Scientist: Which surface does this minibinder cover on the phosphopantetheine-binding protein from Haliscomenobacter?

Target: MAKKSKWTAEDRIIELIAWELNIPSSRINPHTDLVDDLYLDSVDKDLLIAKLESQFGVFLNQEQAAKIDTVRDASYFLQQNAA

Starting binder: MSKIEKTKNEARSYLEELLSKLPESDVKARGFTEALIWLLNQANSPESAQTVKKYSKLLKKYLKKVPFSEEEIKIINKVISRLDKLEEEWKAAQ

Predicted complex (target, then binder):
């Protein structure tokens, strides 16, 4: 179930991942590793990051994207680049 | 209309066509298609060249991973062509 009220960036990321992967959001937390815990291959991870970029209205460069391992990493870089 | 805006409009049109043909159950492909449309709506400067290049490369990898239909493949290749052209046009504008 998606909430429409404002959430933290991490909350929004968790809900988007849960929706995209069709898993309960309770299975995801800020320390969840996109590859090791959610079993995304490199293409799936990059597709997910692209979706997050669009939802947050930001473009990450390759260096920043390469540093994203966990939900918390994604939140950090997406918020850092948000206008 | 500038050359860059023409190329963006063509890419967007192909992406909208792709979205209309993708199954509603293909949440991942539809989501990425929507993200690319957003990219084209927001990308306004030569700095966008690297982002467009990144997305073009990703779409090429996706095309290799997923058995899209022949019709979808044709559209995806047209999108790739326009993204690559857009990258070159932005690089030339710097």
């Amino acid at each position: 179930m998606a909430k429409k009220s404002k959430w933290t960036a991490e909350d929004r990321i968790i809900e988007l991942i849960a929706w995209e992967l069709n898993i309960p959001s309770s299975r995801i937390n800020p320390h969840t590793d996109l590859v090791d815990d959610l079993y995304l291959d490199s293409v799936d991870k990059d597709l997910l990051i692209a979706k997050l970029e669009s939802q947050f209205g930001v473009f990450l460069n390759q260096e920043q994207a390469a540093k994203i391992d966990t939900v918390r990493d994604a939140s950090y870089f997406l918020q850092q680049n948000a206008a | 209309m500038s050359k860059i805006e023409k190329t963006k409009n063509e890419a967007r049109s192909y992406l909208e066509e792709l979205l209309s043909k993708l199954p509603e159950s293909d949440v991942k492909a539809r989501g990425f298609t929507e993200a690319l449309i957003w990219l084209l709506n927001q990308a306004n400067s030569p700095e966008s060249a690297q982002t467009v290049k990144k997305y073009s490369k990703l779409l090429k990898k996706y095309l290799k991973k997923v058995p899209f239909s022949e019709e979808e493949i044709k559209i995806i290749n047209k999108v790739i062509s326009r993204l690559d052209k857009l990258e070159e046009e932005w690089k030339a504008a710097q």

Colleague: Binder helices 2 and 3 cover a mostly helical patch, running from the target's acidic D41 and D44, past L47, A50 and E53, to a loop bearing F59. All structures and binding outcomes here are computed, not measured.

Scientist: I'm tempted to drop Q42M, in helix 2. Would I miss a better binder?

Colleague: No, predicted binding declines. Glutamine and methionine both just graze the target's F59, so the contacts don't explain why.

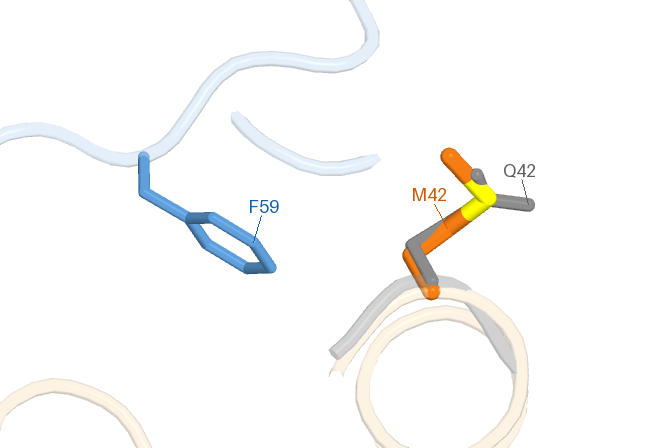
Q42M near target F59, with the old side chain gray, the new one orange and target residues blue. Each close-up shows one of several predicted models, with close polar atoms joined by dashes; only those that persist from model to model count as bonds in the text.

Scientist: True or false: F32Y, also in helix 2, binds less tightly than the running best.

Colleague: True, as modelled. Phenylalanine rests against the target's L47 and A50, while tyrosine keeps only L47. The added hydroxyl may fit this nonpolar spot poorly.

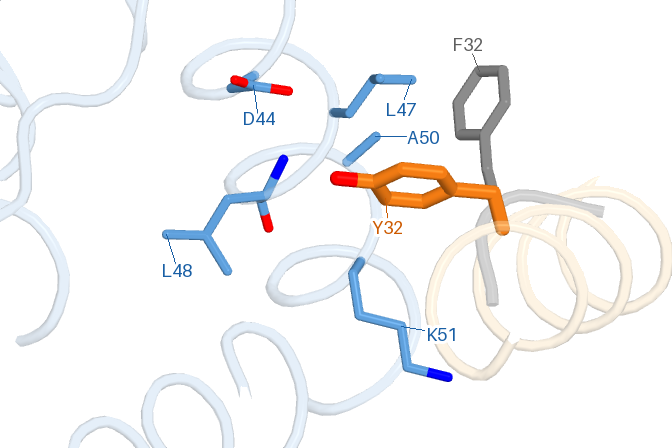
F32Y with target L47, A50 and K51.

Scientist: Any binding benefit from K54W, in helix 3?

Colleague: None, it's a predicted liability. Lysine forms a salt bridge with the target's E53 and a hydrogen bond to its L60 backbone. Tryptophan trades these for contact with D46, apparently a poor exchange in this setting.

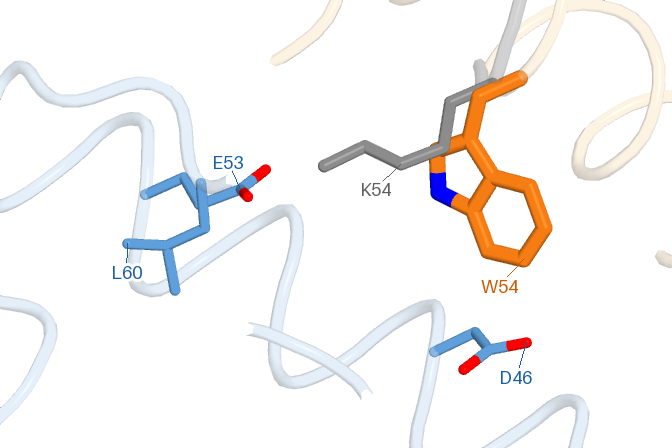
K54W with target D46, E53 and L60.

Scientist: Would dropping Y62L, further along helix 3, cost me a better binder?

Colleague: No, expected binding falls. Leucine keeps tyrosine's contact with target L47 and adds V43, so lost partners aren't the explanation. Perhaps the broad ring fits better.

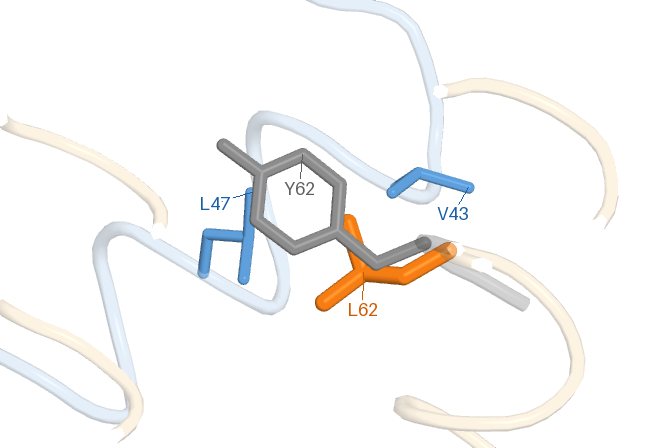
Y62L with target V43 and L47.

Scientist: True or false: W38D+Q42M+L58V, spanning both helices, binds less tightly than the running best.

Colleague: False, it's predicted to bind more tightly and becomes the running best. Tryptophan covered the target's S54, G57 and F59; the smaller aspartate hydrogen-bonds to S54, while binder M42 now lies against G57 and F59. Valine keeps leucine's contact with target D46 but loses L47. Binder L39 gains the target's A50, E53 and S54, as binder Y55 leaves A50. Removing tryptophan may make room for methionine, but no single change can take the credit.

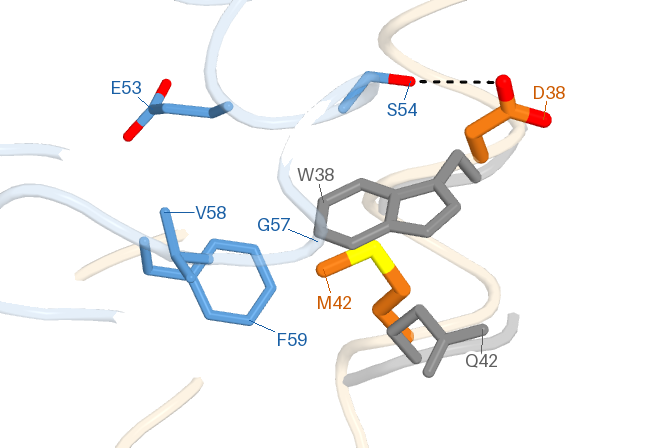
W38D and Q42M with target S54, G57 and F59.

Scientist: Any benefit from K54W on this background?

Colleague: No predicted benefit, no harm, so lysine stays. Its bonds to the target's E53 and L60 disappear again, but tryptophan reaches Q62 as well as D46, which might compensate here.

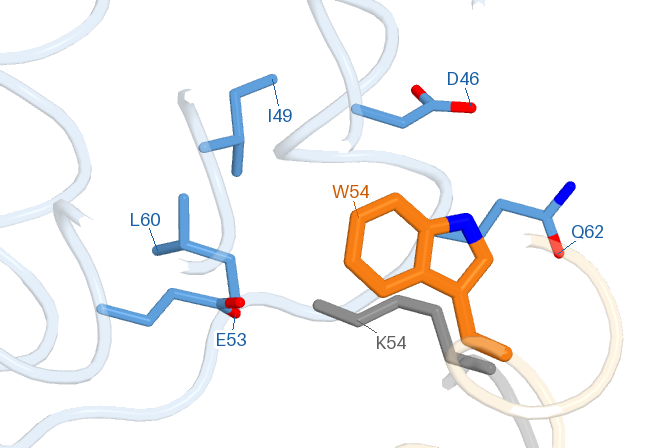
K54W with target D46, E53, L60 and Q62.

Scientist: Suppose I drop T51S, in helix 3. Do I miss a better binder?

Colleague: Yes, keep it. Predicted binding improves, making this the running best. Serine retains threonine's contact with target F59 and adds a hydrogen bond to E53. Binder A35 takes over target A50 from L39, and binder Q50 and K54 meet target N61. Shedding a methyl group may let the helices settle differently.

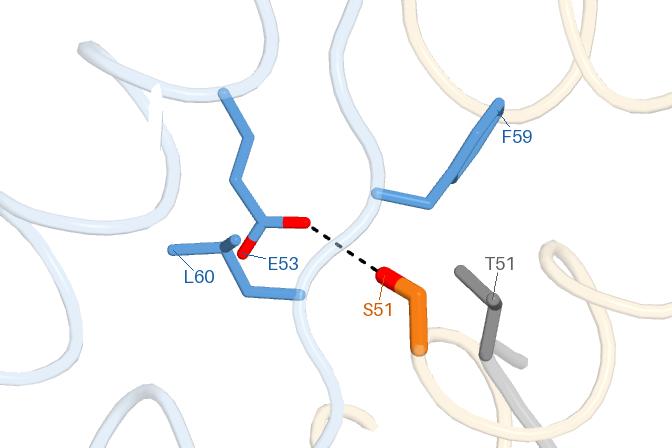
T51S with target E53, F59 and L60.

Scientist: True or false: Y55R, in the middle of helix 3, weakens binding.

Colleague: True, the predicted loss is large. Tyrosine lies against the target's A50 and E53, hydrogen-bonding to E53 and the A50 backbone. With arginine, the binder can't be placed reliably, so its contacts are unknown. A flexible, charged chain presumably can't replace that ring and hydroxyl.

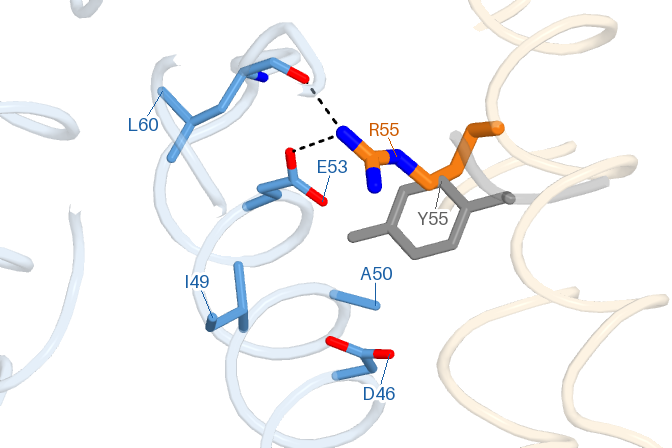
Y55R with target A50, E53 and their neighbours.

Scientist: Does K61L, in the same helix, bring any benefit?

Colleague: Neither benefit nor harm is predicted, so it isn't adopted. Lysine hydrogen-bonds to the target's S42 and pairs with D46, whereas leucine only brushes V43. Those polar links seem dispensable, perhaps because water competes for them.

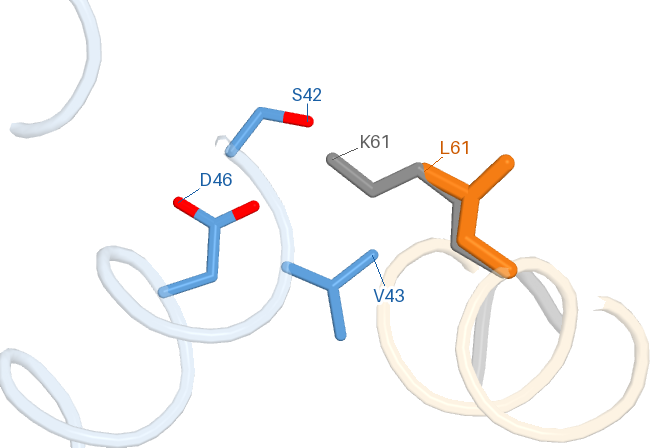
K61L with target S42, V43 and D46.

Scientist: I'm inclined to drop S48Q, early in helix 3. Would I be missing something?

Colleague: Yes, it's expected to bind better and becomes the running best. Serine scarcely reaches target F59, but the longer glutamine rests against it, as binder V52 now does. Binder K61 moves from target S42 to V43, while binder S51 loses its bond to E53 and Q50 leaves N61. Fuller coverage of the F59 ring plausibly outweighs those losses.

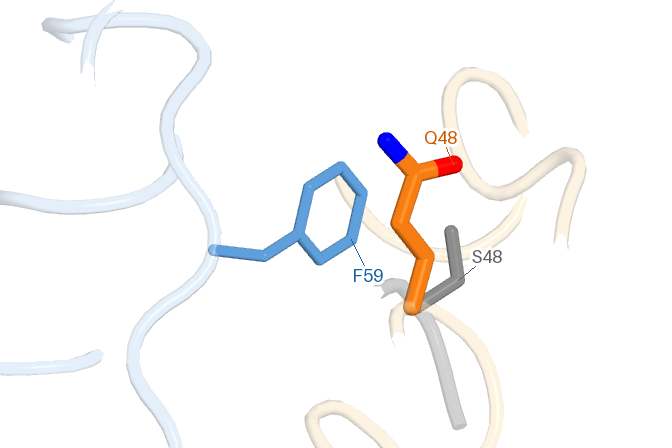
S48Q with target F59.

Scientist: True or false: K54W now binds less tightly than the running best.

Colleague: True, far less tightly in the prediction. Lysine holds the target's E53 and L60 and also touches Q62. Tryptophan meets D46 and Q62, just as when it was harmless, so its cost seems to depend on the background in ways these contacts don't explain.

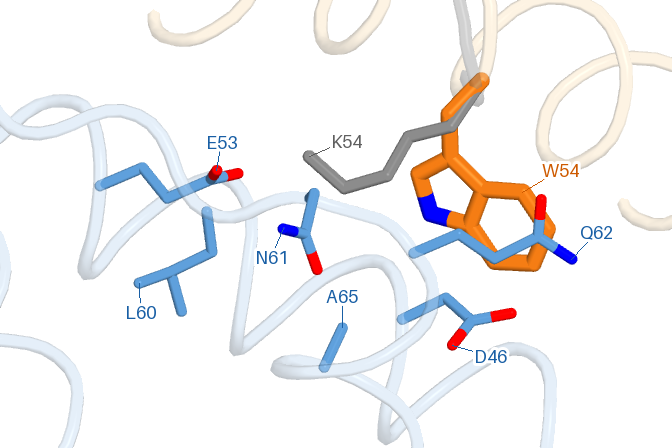
K54W with target D46, E53, L60 and Q62.

Scientist: Any benefit from Y62K?

Colleague: None, it's a large predicted liability. Tyrosine covers the target's V43 and L47; lysine keeps only V43. Binder K28 also loses L47, and binder K65 loses V43 and its salt bridge to D44. The ring may support this whole end of the interface.

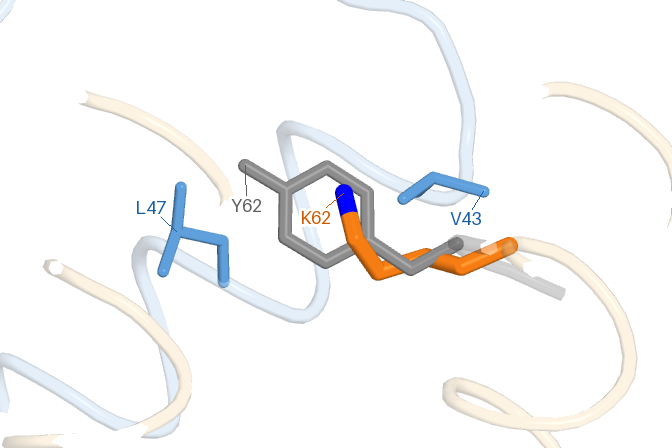
Y62K with target V43 and L47.

Scientist: If I drop Q50E+K54W+Y62F, all in helix 3, do I miss a better binder?

Colleague: No, modelled binding declines. Glutamate skims target N61, where glutamine had no lasting partner. Tryptophan exchanges lysine's polar bonds for contact with the target's D46, I49, Q62 and A65, and phenylalanine keeps V43 and L47. Binder Y55 gains target F59 but loses its bond to the A50 backbone, while binder A35 and V52 lose A50 and F59, respectively. The blame can't be assigned to one change.

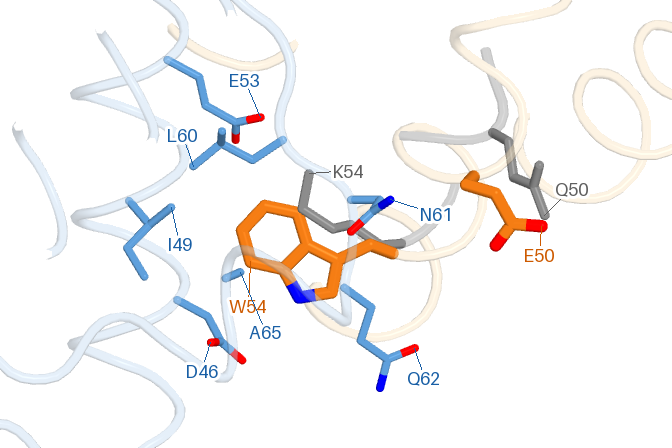
Q50E and K54W with target E53, L60, N61 and Q62.

Scientist: True or false: K65E, late in helix 3, binds less tightly than the running best.

Colleague: True, by prediction. Lysine forms salt bridges with the target's D41 and D44. Glutamate still touches V43 but puts negative charge beside D41, probably turning attraction into repulsion.

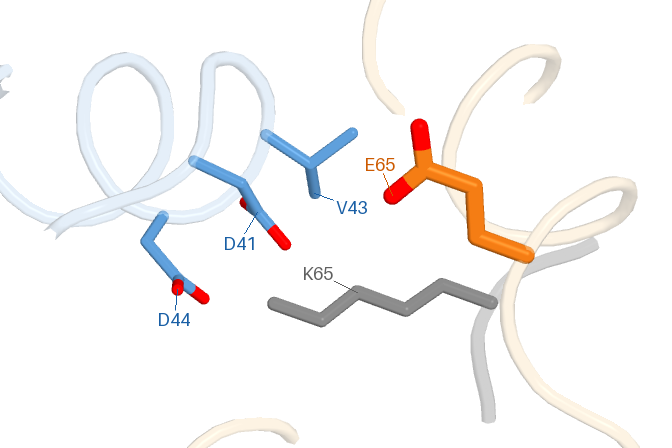
K65E with target D41, V43 and D44.

Scientist: Any benefit from M42I, back in helix 2?

Colleague: Predicted binding is about equal, so methionine stays. Isoleucine gives up the target's S54 but keeps G57 and F59, suggesting either nonpolar chain can cover this loop.

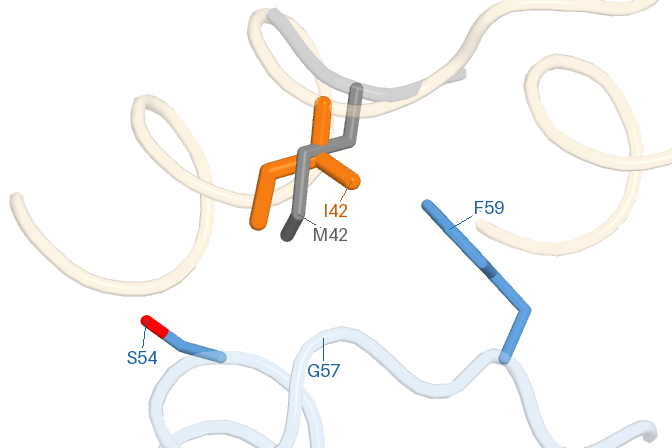
M42I with target S54, G57 and F59.

Scientist: Would dropping G31Q, also in helix 2, mean missing a better binder?

Colleague: No, expected binding weakens. Glycine makes only marginal contact with target K51, and glutamine with target E20, which leaves the decline unexplained.

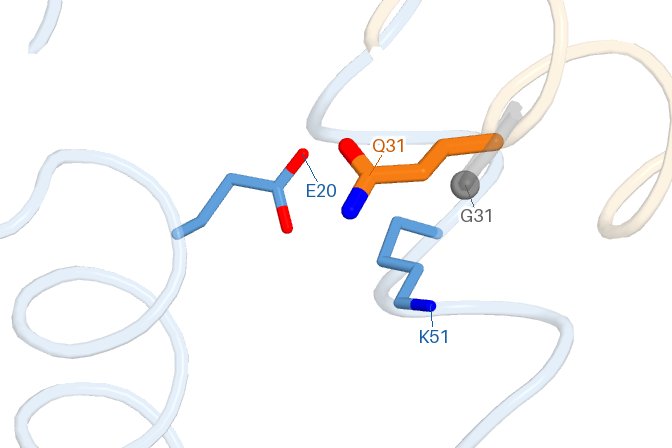
G31Q with target E20 and K51.

Scientist: Which design is best overall?

Colleague: The one carrying W38D+Q42M+S48Q+T51S+L58V. It has a confidently modelled interface and is predicted to bind far better than the start.

Final binder: MSKIEKTKNEARSYLEELLSKLPESDVKARGFTEALIDLLNMANSPEQAQSVKKYSKVLKKYLKKVPFSEEEIKIINKVISRLDKLEEEWKAAQ

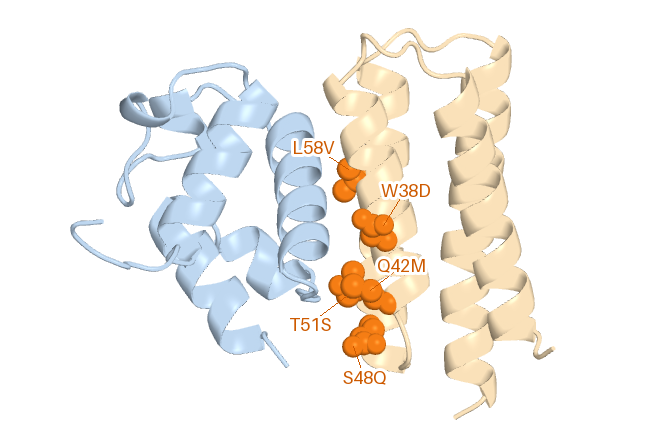
The final complex, with the target pale blue, the binder pale orange and changed side chains as orange spheres.

Scientist: So what does this target want from a binder?

Colleague: The predictions favor surrounding target F59 with binder L39, M42, Q48, S51 and V52. Position 48 prefers glutamine's reach, and 51 the smaller serine. Methionine or isoleucine serves at 42 alongside D38 and V58, though methionine hurts when introduced alone.

They also favor aromatic residues on the target's helical face: binder F32 over L47 and A50, Y55 over A50 and E53, and Y62 over V43 and L47. Binder K54 and K65 supply positive charge for the target's E53 and its D41 and D44, while position 61 tolerates leucine.

They argue against positive charge at binder positions 55 and 62, leucine at 62, negative charge at 65, tyrosine at 32 and glutamine at 31. Tryptophan at 54 is neutral at best and sometimes very costly.